Mutating a nanobody against a Thermosulfurimonas nucleoside phosphorylase domain-containing protein

Target sequence: MLLENLVAAGVREVWVWGWCGSLREELSPGTILVPEKALSAEGTSAYYLPGTRALFPEPELVALWKKLLSRVPVRSFSGTVVSTDAPYREDESFRRRFRKQALAVDMECSALFAAAQKLGIKLAAALLVTDRLSPEGHETLPPSVRRKIFETLLPAFRRIMQEGPGPETARAPKTT

Starting nanobody sequence: EVQLVESGGGLVQAGGSLRLSCVASGITSDDRSMAWYRQPPGNERDWVATIWPEVTNYADSVKGRFTVSRDNAKNTLYLQMNSLEPEDTATYYCWDIDNGIWGQGTLVTVSS

A model of the two together, with the target as the first chain:
């Protein structure tokens, strides 16, 4: 497992960037979701934490993700995701089952949170909403737009990691 | 050298509409990522909306009332503001995300 190799290399904190599908109309493509909780609908989390169906990221890293995202030109939410290994996660039956419990669906967060907890790694994720099913059809983000959004976030991440909050892109131009 | 100039601000009554423009000089790319921000009097800057290639996102406070669009032939970003409320009073700034450049701002005042 990748995380097990990182522990052997001495890594203590992991910031995960990933993709998700929206289960809610208010969670449009291009929005970034910070999971506070992941519901397991996949098998890997049980390998690390048997009998556990709700998995949690490191709260301190969740707070840092939220602080970072408040300073860039993106819309963000936080809340619950459901993680599945099923190829038809956007099935209407699946969506109806989980839309009251989760904002979005992904394939990795519950397993990553379980593995990180077992291995003693601090881990949190941010997920780009890449698709949503609506009455008007299926909205998806092109891969080029996904890359562009990620690239916009990288300088802000580096500044926070090195010095804490740097100059915010949201600040008004100085009048000097 | 890229410069951004906002215009279209002014005084408007609540319930009214305004269209802001942000004209860019020296820009040739059609797929630029641009944003609108606003700074209410005495407050910090707030994100309003972002236009990515093919996708636009809005802050909850303006969703359904404001629309971002662009005209690449004119190098112009627009913000159409409808159903204005006194809480929309602010200096509005455009932001070129790709180049890291701000405009100088245009004041919008919404009276009751």
């Amino acid at each position: 497992m990748l995380l097990e190799n990182l522990v052997a290399a001495g890594v203590r904190e992991v910031w995960v960037w990933g993709w998700c599908g929206s289960l809610r109309e208010e969670l449009s493509p291009g929005t970034i979701l910070v999971p506070e909780k992941a519901l397991s609908a996949e098998g890997t989390s049980a390998y690390y934490l048997p009998g556990t169906r709700a998995l949690f990221p490191e709260p301190e890293l969740v707070a840092l993700w939220k602080k970072l995202l408040s300073r860039v030109p993106v819309r963000s939410f936080s809340g619950t995701v459901v993680s599945t290994d099923a190829p038809y996660r956007e099935d209407e039956s699946f969506r109806r089952r989980f839309r009251k419990q989760a904002l979005a669906v992904d394939m990795e967060c519950s397993a990553l949170f379980a593995a990180a907890q077992k291995l003693g790694i601090k881990l949190a994720a941010a997920l780009l909403v890449t698709d949503r099913l609506s009455p008007e059809g299926h909205e998806t983000l092109p891969p080029s737009v996904r890359r562009k959004i990620f690239e916009t976030l990288l300088p802000a991440f580096r500044r926070i990691m090195q010095e804490g909050p740097g100059p915010e892109t949201a600040r008004a131009p100085k009048t000097t | 050298e890229v410069q951004l100039v906002e215009s279209g601000g002014g005084l408007v009554q609540a319930g009214g509409s305004l269209r802001l423009s942000c004209v860019a000089s020296g820009i040739t790319s059609d797929d630029r990522s641009m944003a609108w921000y606003r700074q209410p009097p005495g407050n910090e800057r707030d994100w309003v909306a972002t236009i990515w290639p093919e996708v636009t996102n809005y802050a909850d406070s303006v969703k359904g009332r404001f629309t971002v669009s662009r005209d690449n032939a004119k190098n112009t970003l627009y913000l159409q503001m409808n159903s204005l409320e006194p809480e929309d009073t602010a200096t509005y700034y455009c932001w070129d995300i790709d180049n890291g450049i701000w405009g100088q701002g245009t004041l919008v005042t919404v009276s009751s």

The site spans target helices carrying Lys148, Ile149, Thr152 and Arg159, strand residues Gly30 and Arg75, and loops carrying Pro29, Pro73, Val74 and Arg171. The nanobody, the binder here, meets it with all three CDR loops and part of its framework. Numbering is sequential along each chain, without an antibody scheme. All structures and binding effects are computed, and none is measured. Each variant is made from the running best, initially the starting nanobody, and compared with it.

Q: The binder's Gly100, in CDR3, has no steady contact with the target. What does G100D do?

A: Computed binding goes up, and this variant becomes the running best. Asp100 has no steady contact either. Elsewhere, binder Trp95 gains packing on target Pro73, while binder Asp31 loses a backbone hydrogen bond to target Lys148. The benefit may be indirect, perhaps from restraining a flexible loop.

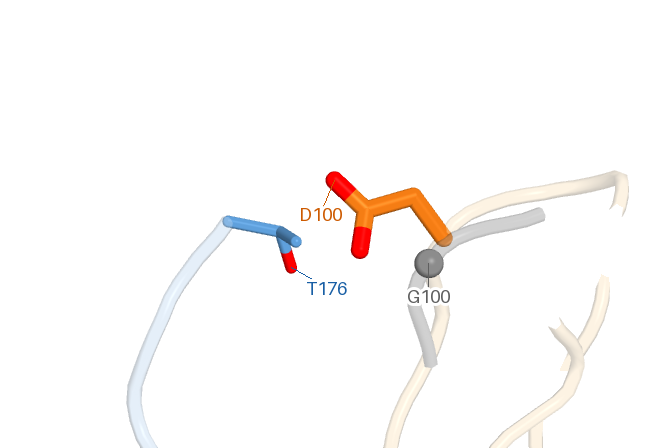
G100D near target Thr176, with the old side chain gray, the new one orange and target residues blue. Dashes in these pictures mark polar contacts in a single prediction; a bond that most other predictions lack is treated as absent in the text.

Q: In CDR2, binder Asn57 hydrogen-bonds to the backbone of target Pro29 and packs on Gly30. In CDR3, Asp98 forms a salt bridge with target Lys148, and Asp100 has no steady partner. How do N57Y, D98G and D100G fare together?

A: The variant scores far below the running best, with no reliable docking predicted. It removes the salt bridge, puts a ring at a polar contact and undoes G100D, so the blame cannot be assigned.

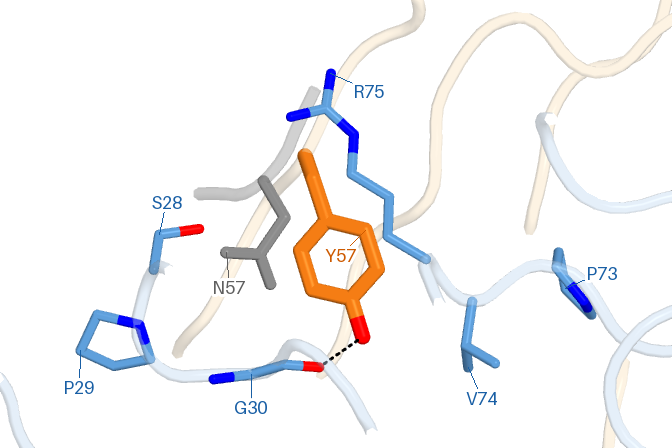
N57Y beside target Pro29, Gly30 and Arg75.

Q: What if N57F alone replaces the binder amide that touches target Pro29 and Gly30?

A: Computed binding drops sharply, and the nanobody finds no dependable placement. Phenylalanine's side chain cannot hydrogen-bond to the target backbone, and its ring may fit poorly there.

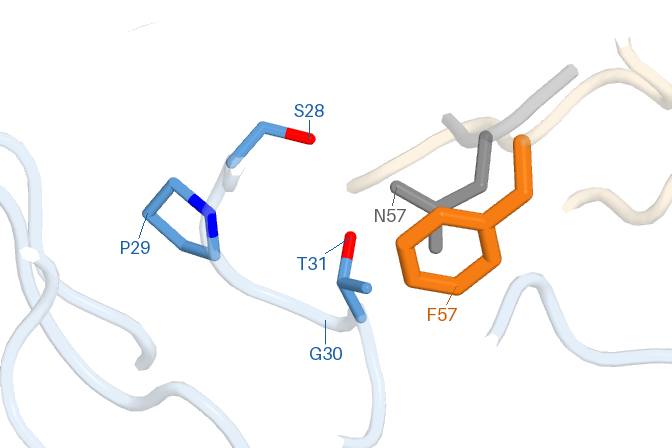
N57F beside target Ser28, Pro29, Gly30 and Thr31.

Q: Binder Glu54, in CDR2, only grazes target Pro142. What follows from the charge reversal E54R?

A: Predicted binding is about the same, so the running best stays. Arg54 packs on Pro142, and binder Trp52 trades contact with target Lys148 for Leu153. Charge seems to matter little at this position.

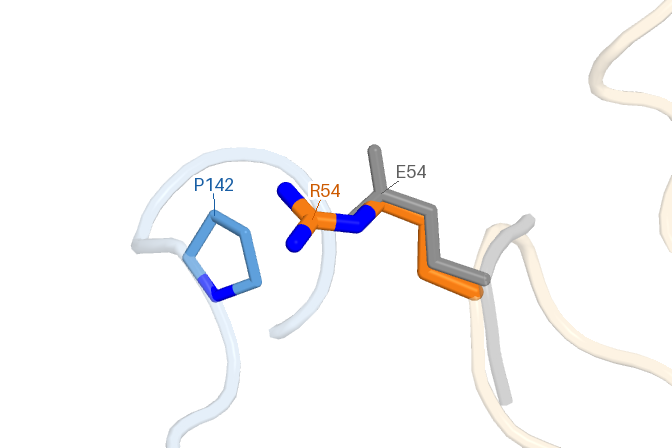
E54R next to target Pro142.

Q: Binder Asp31, in CDR1, now only brushes target Lys148. What is the effect of D31E?

A: The variant scores level with the running best and is not kept. Glu31 makes a backbone hydrogen bond to Lys148. The charge is unchanged, and this extra contact apparently adds little.

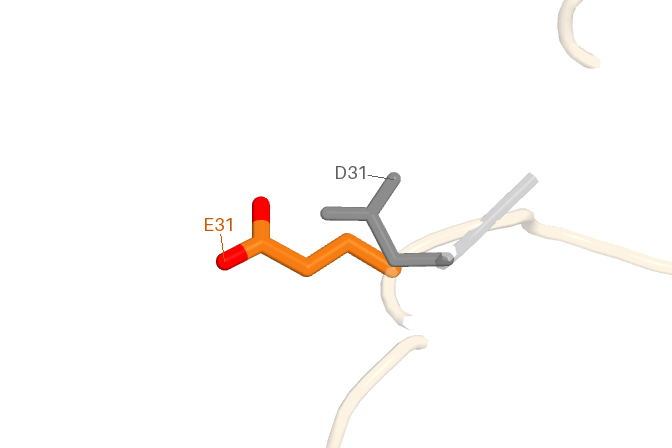
D31E, with no target residue close enough to be drawn.

Q: Binder Pro53, in CDR2, rests against target Lys148. How does P53M compare?

A: It is expected to be a much weaker binder, and its position on the target becomes uncertain. Proline restricts the backbone and may hold CDR2 in shape, which a long, flexible methionine would not do.

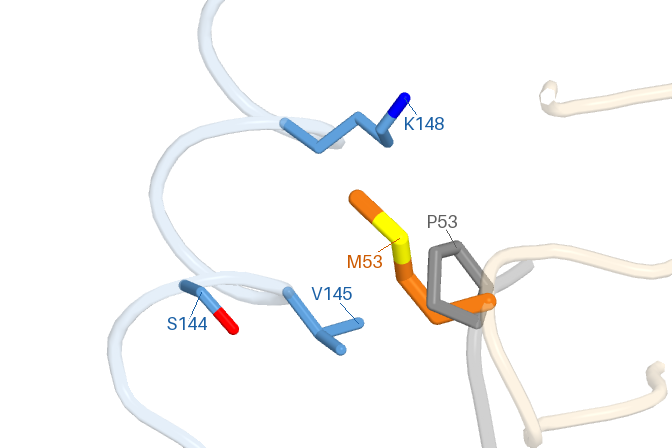
P53M laid onto the earlier design's pose, near target Ser144, Val145 and Lys148.

Q: In CDR3, binder Ile97 packs on target Pro73 and Thr152, Asp98 pairs with target Lys148, and Asp100 has no regular contact. What do I97R, D98P and D100Y do?

A: The variant badly underperforms in silico, yielding no trustworthy complex. A charge replaces hydrophobic packing, and the loop loses both aspartates near a lysine- and arginine-rich surface. Any of these could contribute.

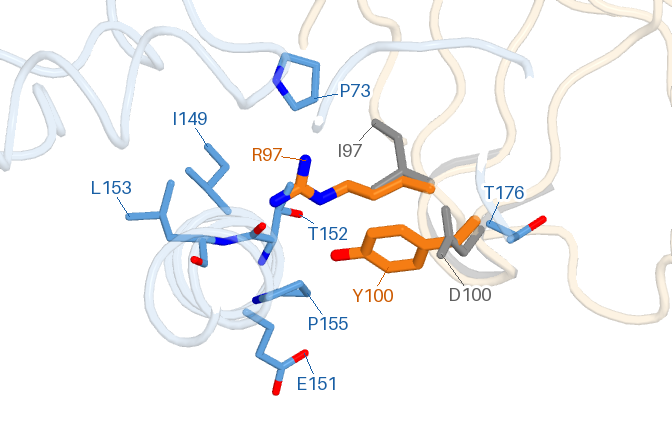
I97R and D100Y laid onto the earlier design's pose, near target Pro73, Thr152 and Thr176.

Q: P53K puts lysine in place of the binder proline lying against target Lys148. What happens?

A: Computed binding falls steeply, again without a settled pose. Repulsion from Lys148 is possible, but neutral methionine fares similarly, so losing proline's compact, rigid ring is the simpler explanation.

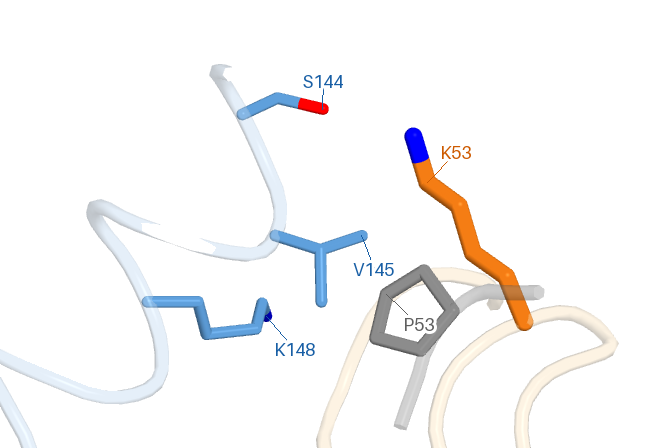
P53K laid onto the earlier design's pose, near target Val145 and Lys148.

Q: Binder Ser33, in CDR1, lightly touches target Lys148, Pro53 packs on that lysine, and Asn57 meets target Pro29 and Gly30. What comes of S33E, P53I and N57Y?

A: The combination scores far below the running best, and no convincing binding mode emerges. Losing Pro53 and gaining a ring at 57 both echo earlier losses, so little can be concluded about Glu33.

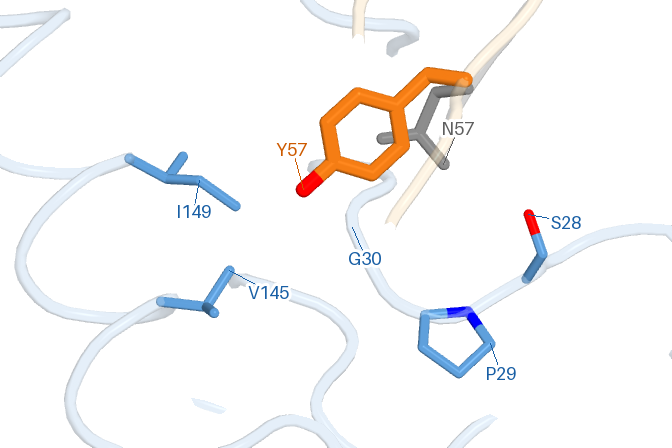
N57Y laid onto the earlier design's pose, near target Ser28, Pro29 and Gly30.

Q: E54G removes the binder side chain that skims target Pro142. How does it fare?

A: Computed binding holds about steady, and the mutation is not carried forward. Gly54 has no lasting target contact. With glutamate, arginine and glycine all comparable, this side chain seems to contribute little.

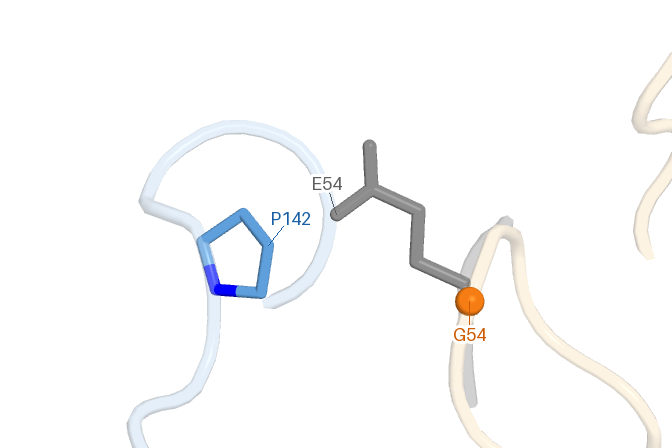
E54G next to target Pro142.

Q: Binder Ser33 makes only glancing contact with target Lys148. What does S33Q do?

A: The variant is expected to be a far weaker binder and has no reliable pose. Glutamine is polar like serine but longer, which suggests limited room against the target helix.

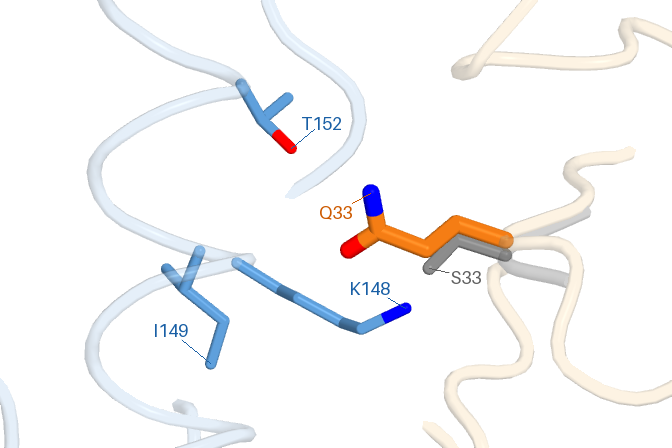
S33Q facing target Lys148, Ile149 and Thr152.

Q: N57G, D98A and D100S shrink three binder residues: the one touching target Pro29 and Gly30, the one paired with target Lys148, and one without steady contact. What is the result?

A: Computed binding goes down heavily, and the docking is unresolved. The amide and both negative charges disappear together, so polar anchoring probably suffers, though no single loss is isolated.

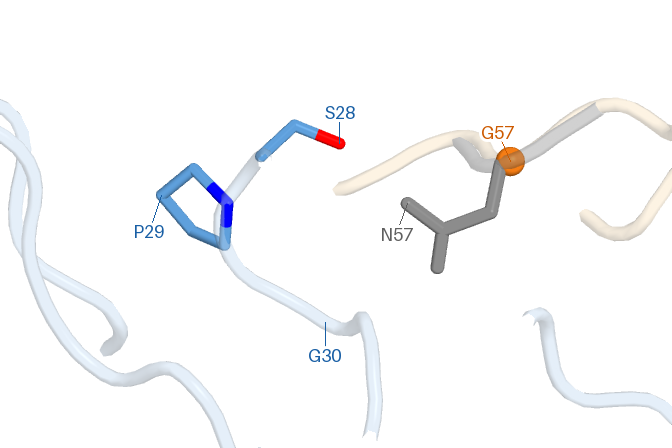
N57G laid onto the earlier design's pose, near target Ser28, Pro29 and Gly30.

Q: S33F puts an aromatic ring where the binder's serine brushes target Lys148. How does it compare?

A: It underperforms by a wide margin in silico, with no credible placement. Polar glutamine and nonpolar phenylalanine give the same result, which points to size as the problem.

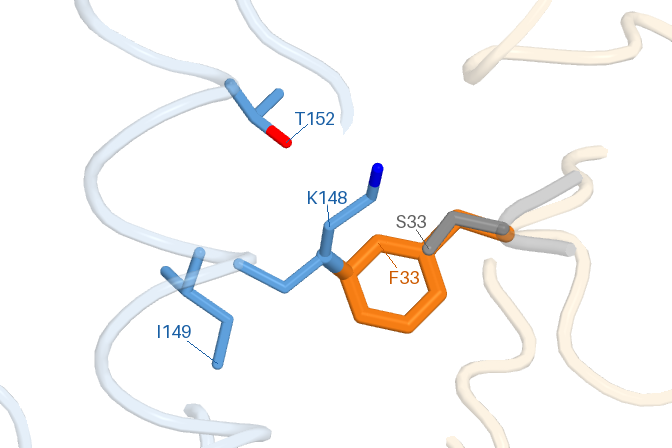
S33F facing target Lys148, Ile149 and Thr152.

Q: Binder Ile97 lies against target Pro73 and Thr152. What does I97K do on its own?

A: The variant scores far below the running best, and the predicted complex is unreliable. This largely nonpolar patch probably suits a branched hydrocarbon better than a positive charge, consistent with the variant containing Arg97.

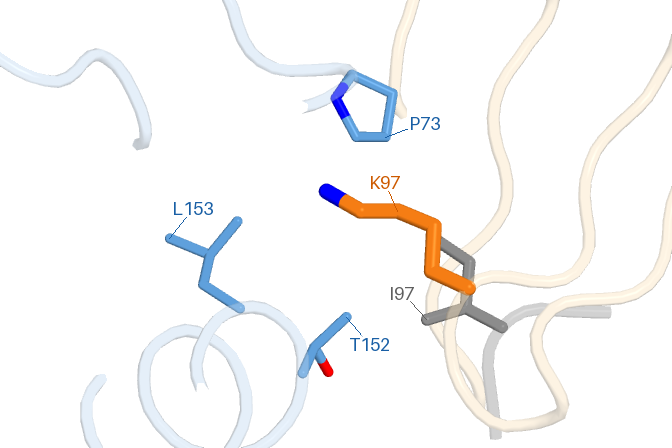
I97K near target Pro73, Thr152 and Leu153.

Q: Binder Asp31 and Ser33 both graze target Lys148, while Asp100 has no steady contact. How do D31N, S33A and D100A fare?

A: Computed binding goes down, though a bound pose remains. Asn31 still grazes Lys148, Ala33 brushes target Thr152, and Ala100 has no regular partner. These contacts do not explain the drop, but losing negative charge near a positive surface might.

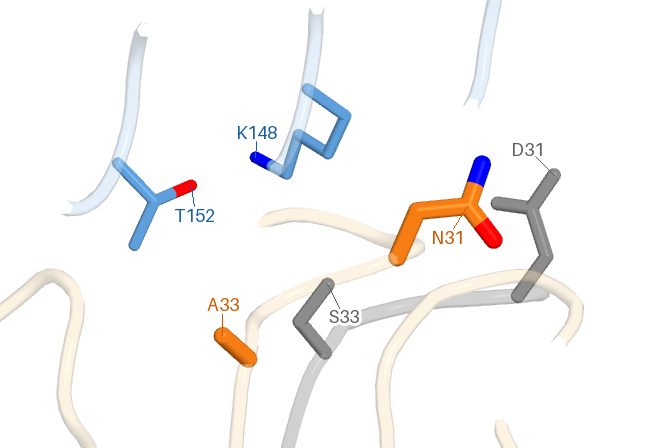
S33A and D31N near target Lys148 and Thr152.

Q: Binder Asn57 hydrogen-bonds to the backbone of target Pro29 and packs on Gly30. What does lengthening it with N57Q do?

A: The variant outperforms in silico and becomes the running best. Gln57 hydrogen-bonds to the backbone of Gly30 and packs on target Arg75, while binder Trp52 gains contact with target Val74. Unlike phenylalanine, tyrosine or glycine, glutamine keeps the amide, and its extra reach plausibly gives a better fit.

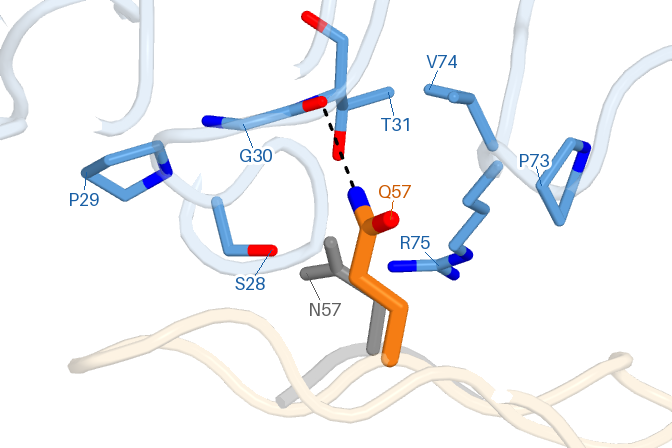
N57Q among target Pro29, Gly30, Val74 and Arg75.

Q: With Gln57 in place, binder Ser33 still only skims target Lys148. What does S33A do alone?

A: Predicted binding is essentially unchanged, so the running best stays. Ala33 lightly touches Lys148 and Thr152, and binder Ile97 gains packing on Thr152. Binder Trp52 and Pro53 lose target Val145, and Glu54 loses target Pro142. A small residue seems to fit, and the earlier drop with D31N and D100A more likely comes from one or both of those mutations.

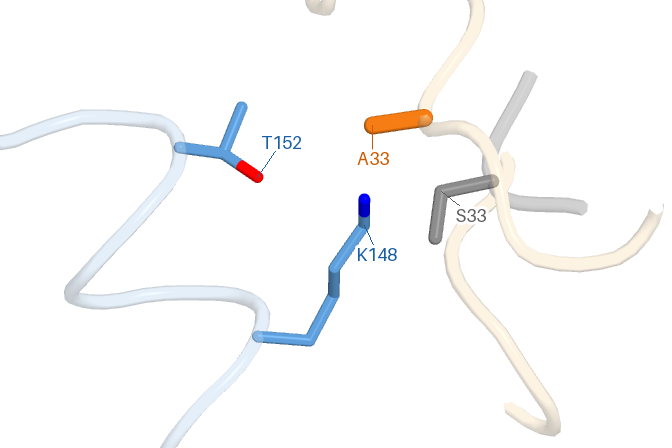
S33A near target Lys148 and Thr152.

Q: Binder Ser33 grazes target Lys148, and Asp98 forms a salt bridge with it. In CDR2, Trp52 packs on target Val74, Val145, Lys148, Ile149 and Thr152. What do S33A, W52L and D98E do together?

A: The variant is expected to be a stronger binder and becomes the running best. The pose shifts. Ala33 packs on target Thr152 and makes a backbone hydrogen bond with it, while Leu52 sits against Val74, Ile149 and Leu153. Glu98 gives up the Lys148 salt bridge, hydrogen-bonds to and packs on Thr152, and makes a backbone hydrogen bond with Arg159.

Elsewhere, binder Ala35 gains target Pro73, and Tyr37 packs on target Arg171 and hydrogen-bonds to its backbone. Binder Trp47 loses Pro73 and Val74, and Pro53 loses Val145. The smaller leucine may let the nanobody settle differently, but no mutation can take sole credit, and S33A alone makes little difference.

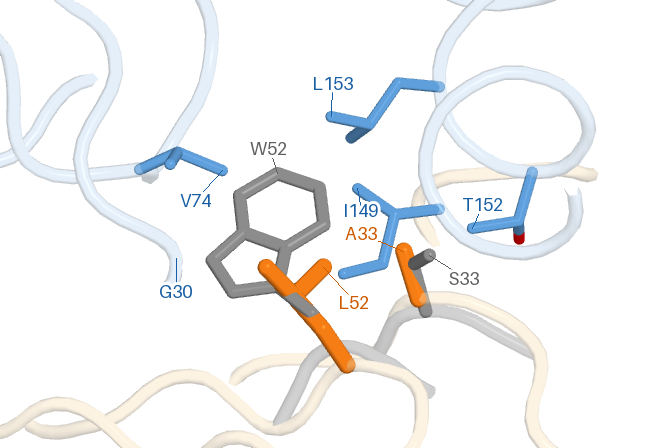
W52L and S33A near target Val74, Ile149, Thr152 and Leu153, with the old binder laid onto the new pose.

The overall best carries S33A, W52L, N57Q, D98E and G100D. It scores far above the starting nanobody, and its interface is predicted with confidence.

Final nanobody sequence: EVQLVESGGGLVQAGGSLRLSCVASGITSDDRAMAWYRQPPGNERDWVATILPEVTQYADSVKGRFTVSRDNAKNTLYLQMNSLEPEDTATYYCWDIENDIWGQGTLVTVSS

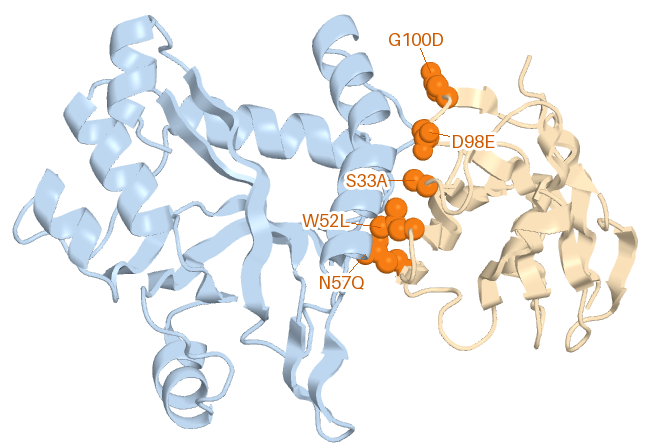
The final complex, with the target pale blue, the binder pale orange and side chains that differ from the start as orange spheres.

The predictions favor nonpolar packing at the center of this site. Target Pro73 is surrounded by binder Ala35, Tyr37, Thr50, Trp95 and Ile97, and binder Leu52 and Pro53 cover the patch around target Ile149. The binder does best with a hydrophobic residue at 97, proline at 53 and a small residue at 33, facing target Thr152.

Around that center, the favored side chains are amides and acids. Binder Gln57 reaches the backbone of target Gly30 and Arg75, Asp60 pairs with Arg75, and Glu98 hydrogen-bonds to Thr152. Binder Asp100, without a steady partner when introduced, forms salt bridges with target Arg159 and Arg171 in the final pose. Binder position 54 is permissive, and 31 accepts either acid.

The predictions argue against bulk at binder position 33, replacing Pro53, an aromatic ring at 57 and positive charge at 97. Stripping the acids from CDR3 also looks unfavorable, although that evidence comes only from combined mutations.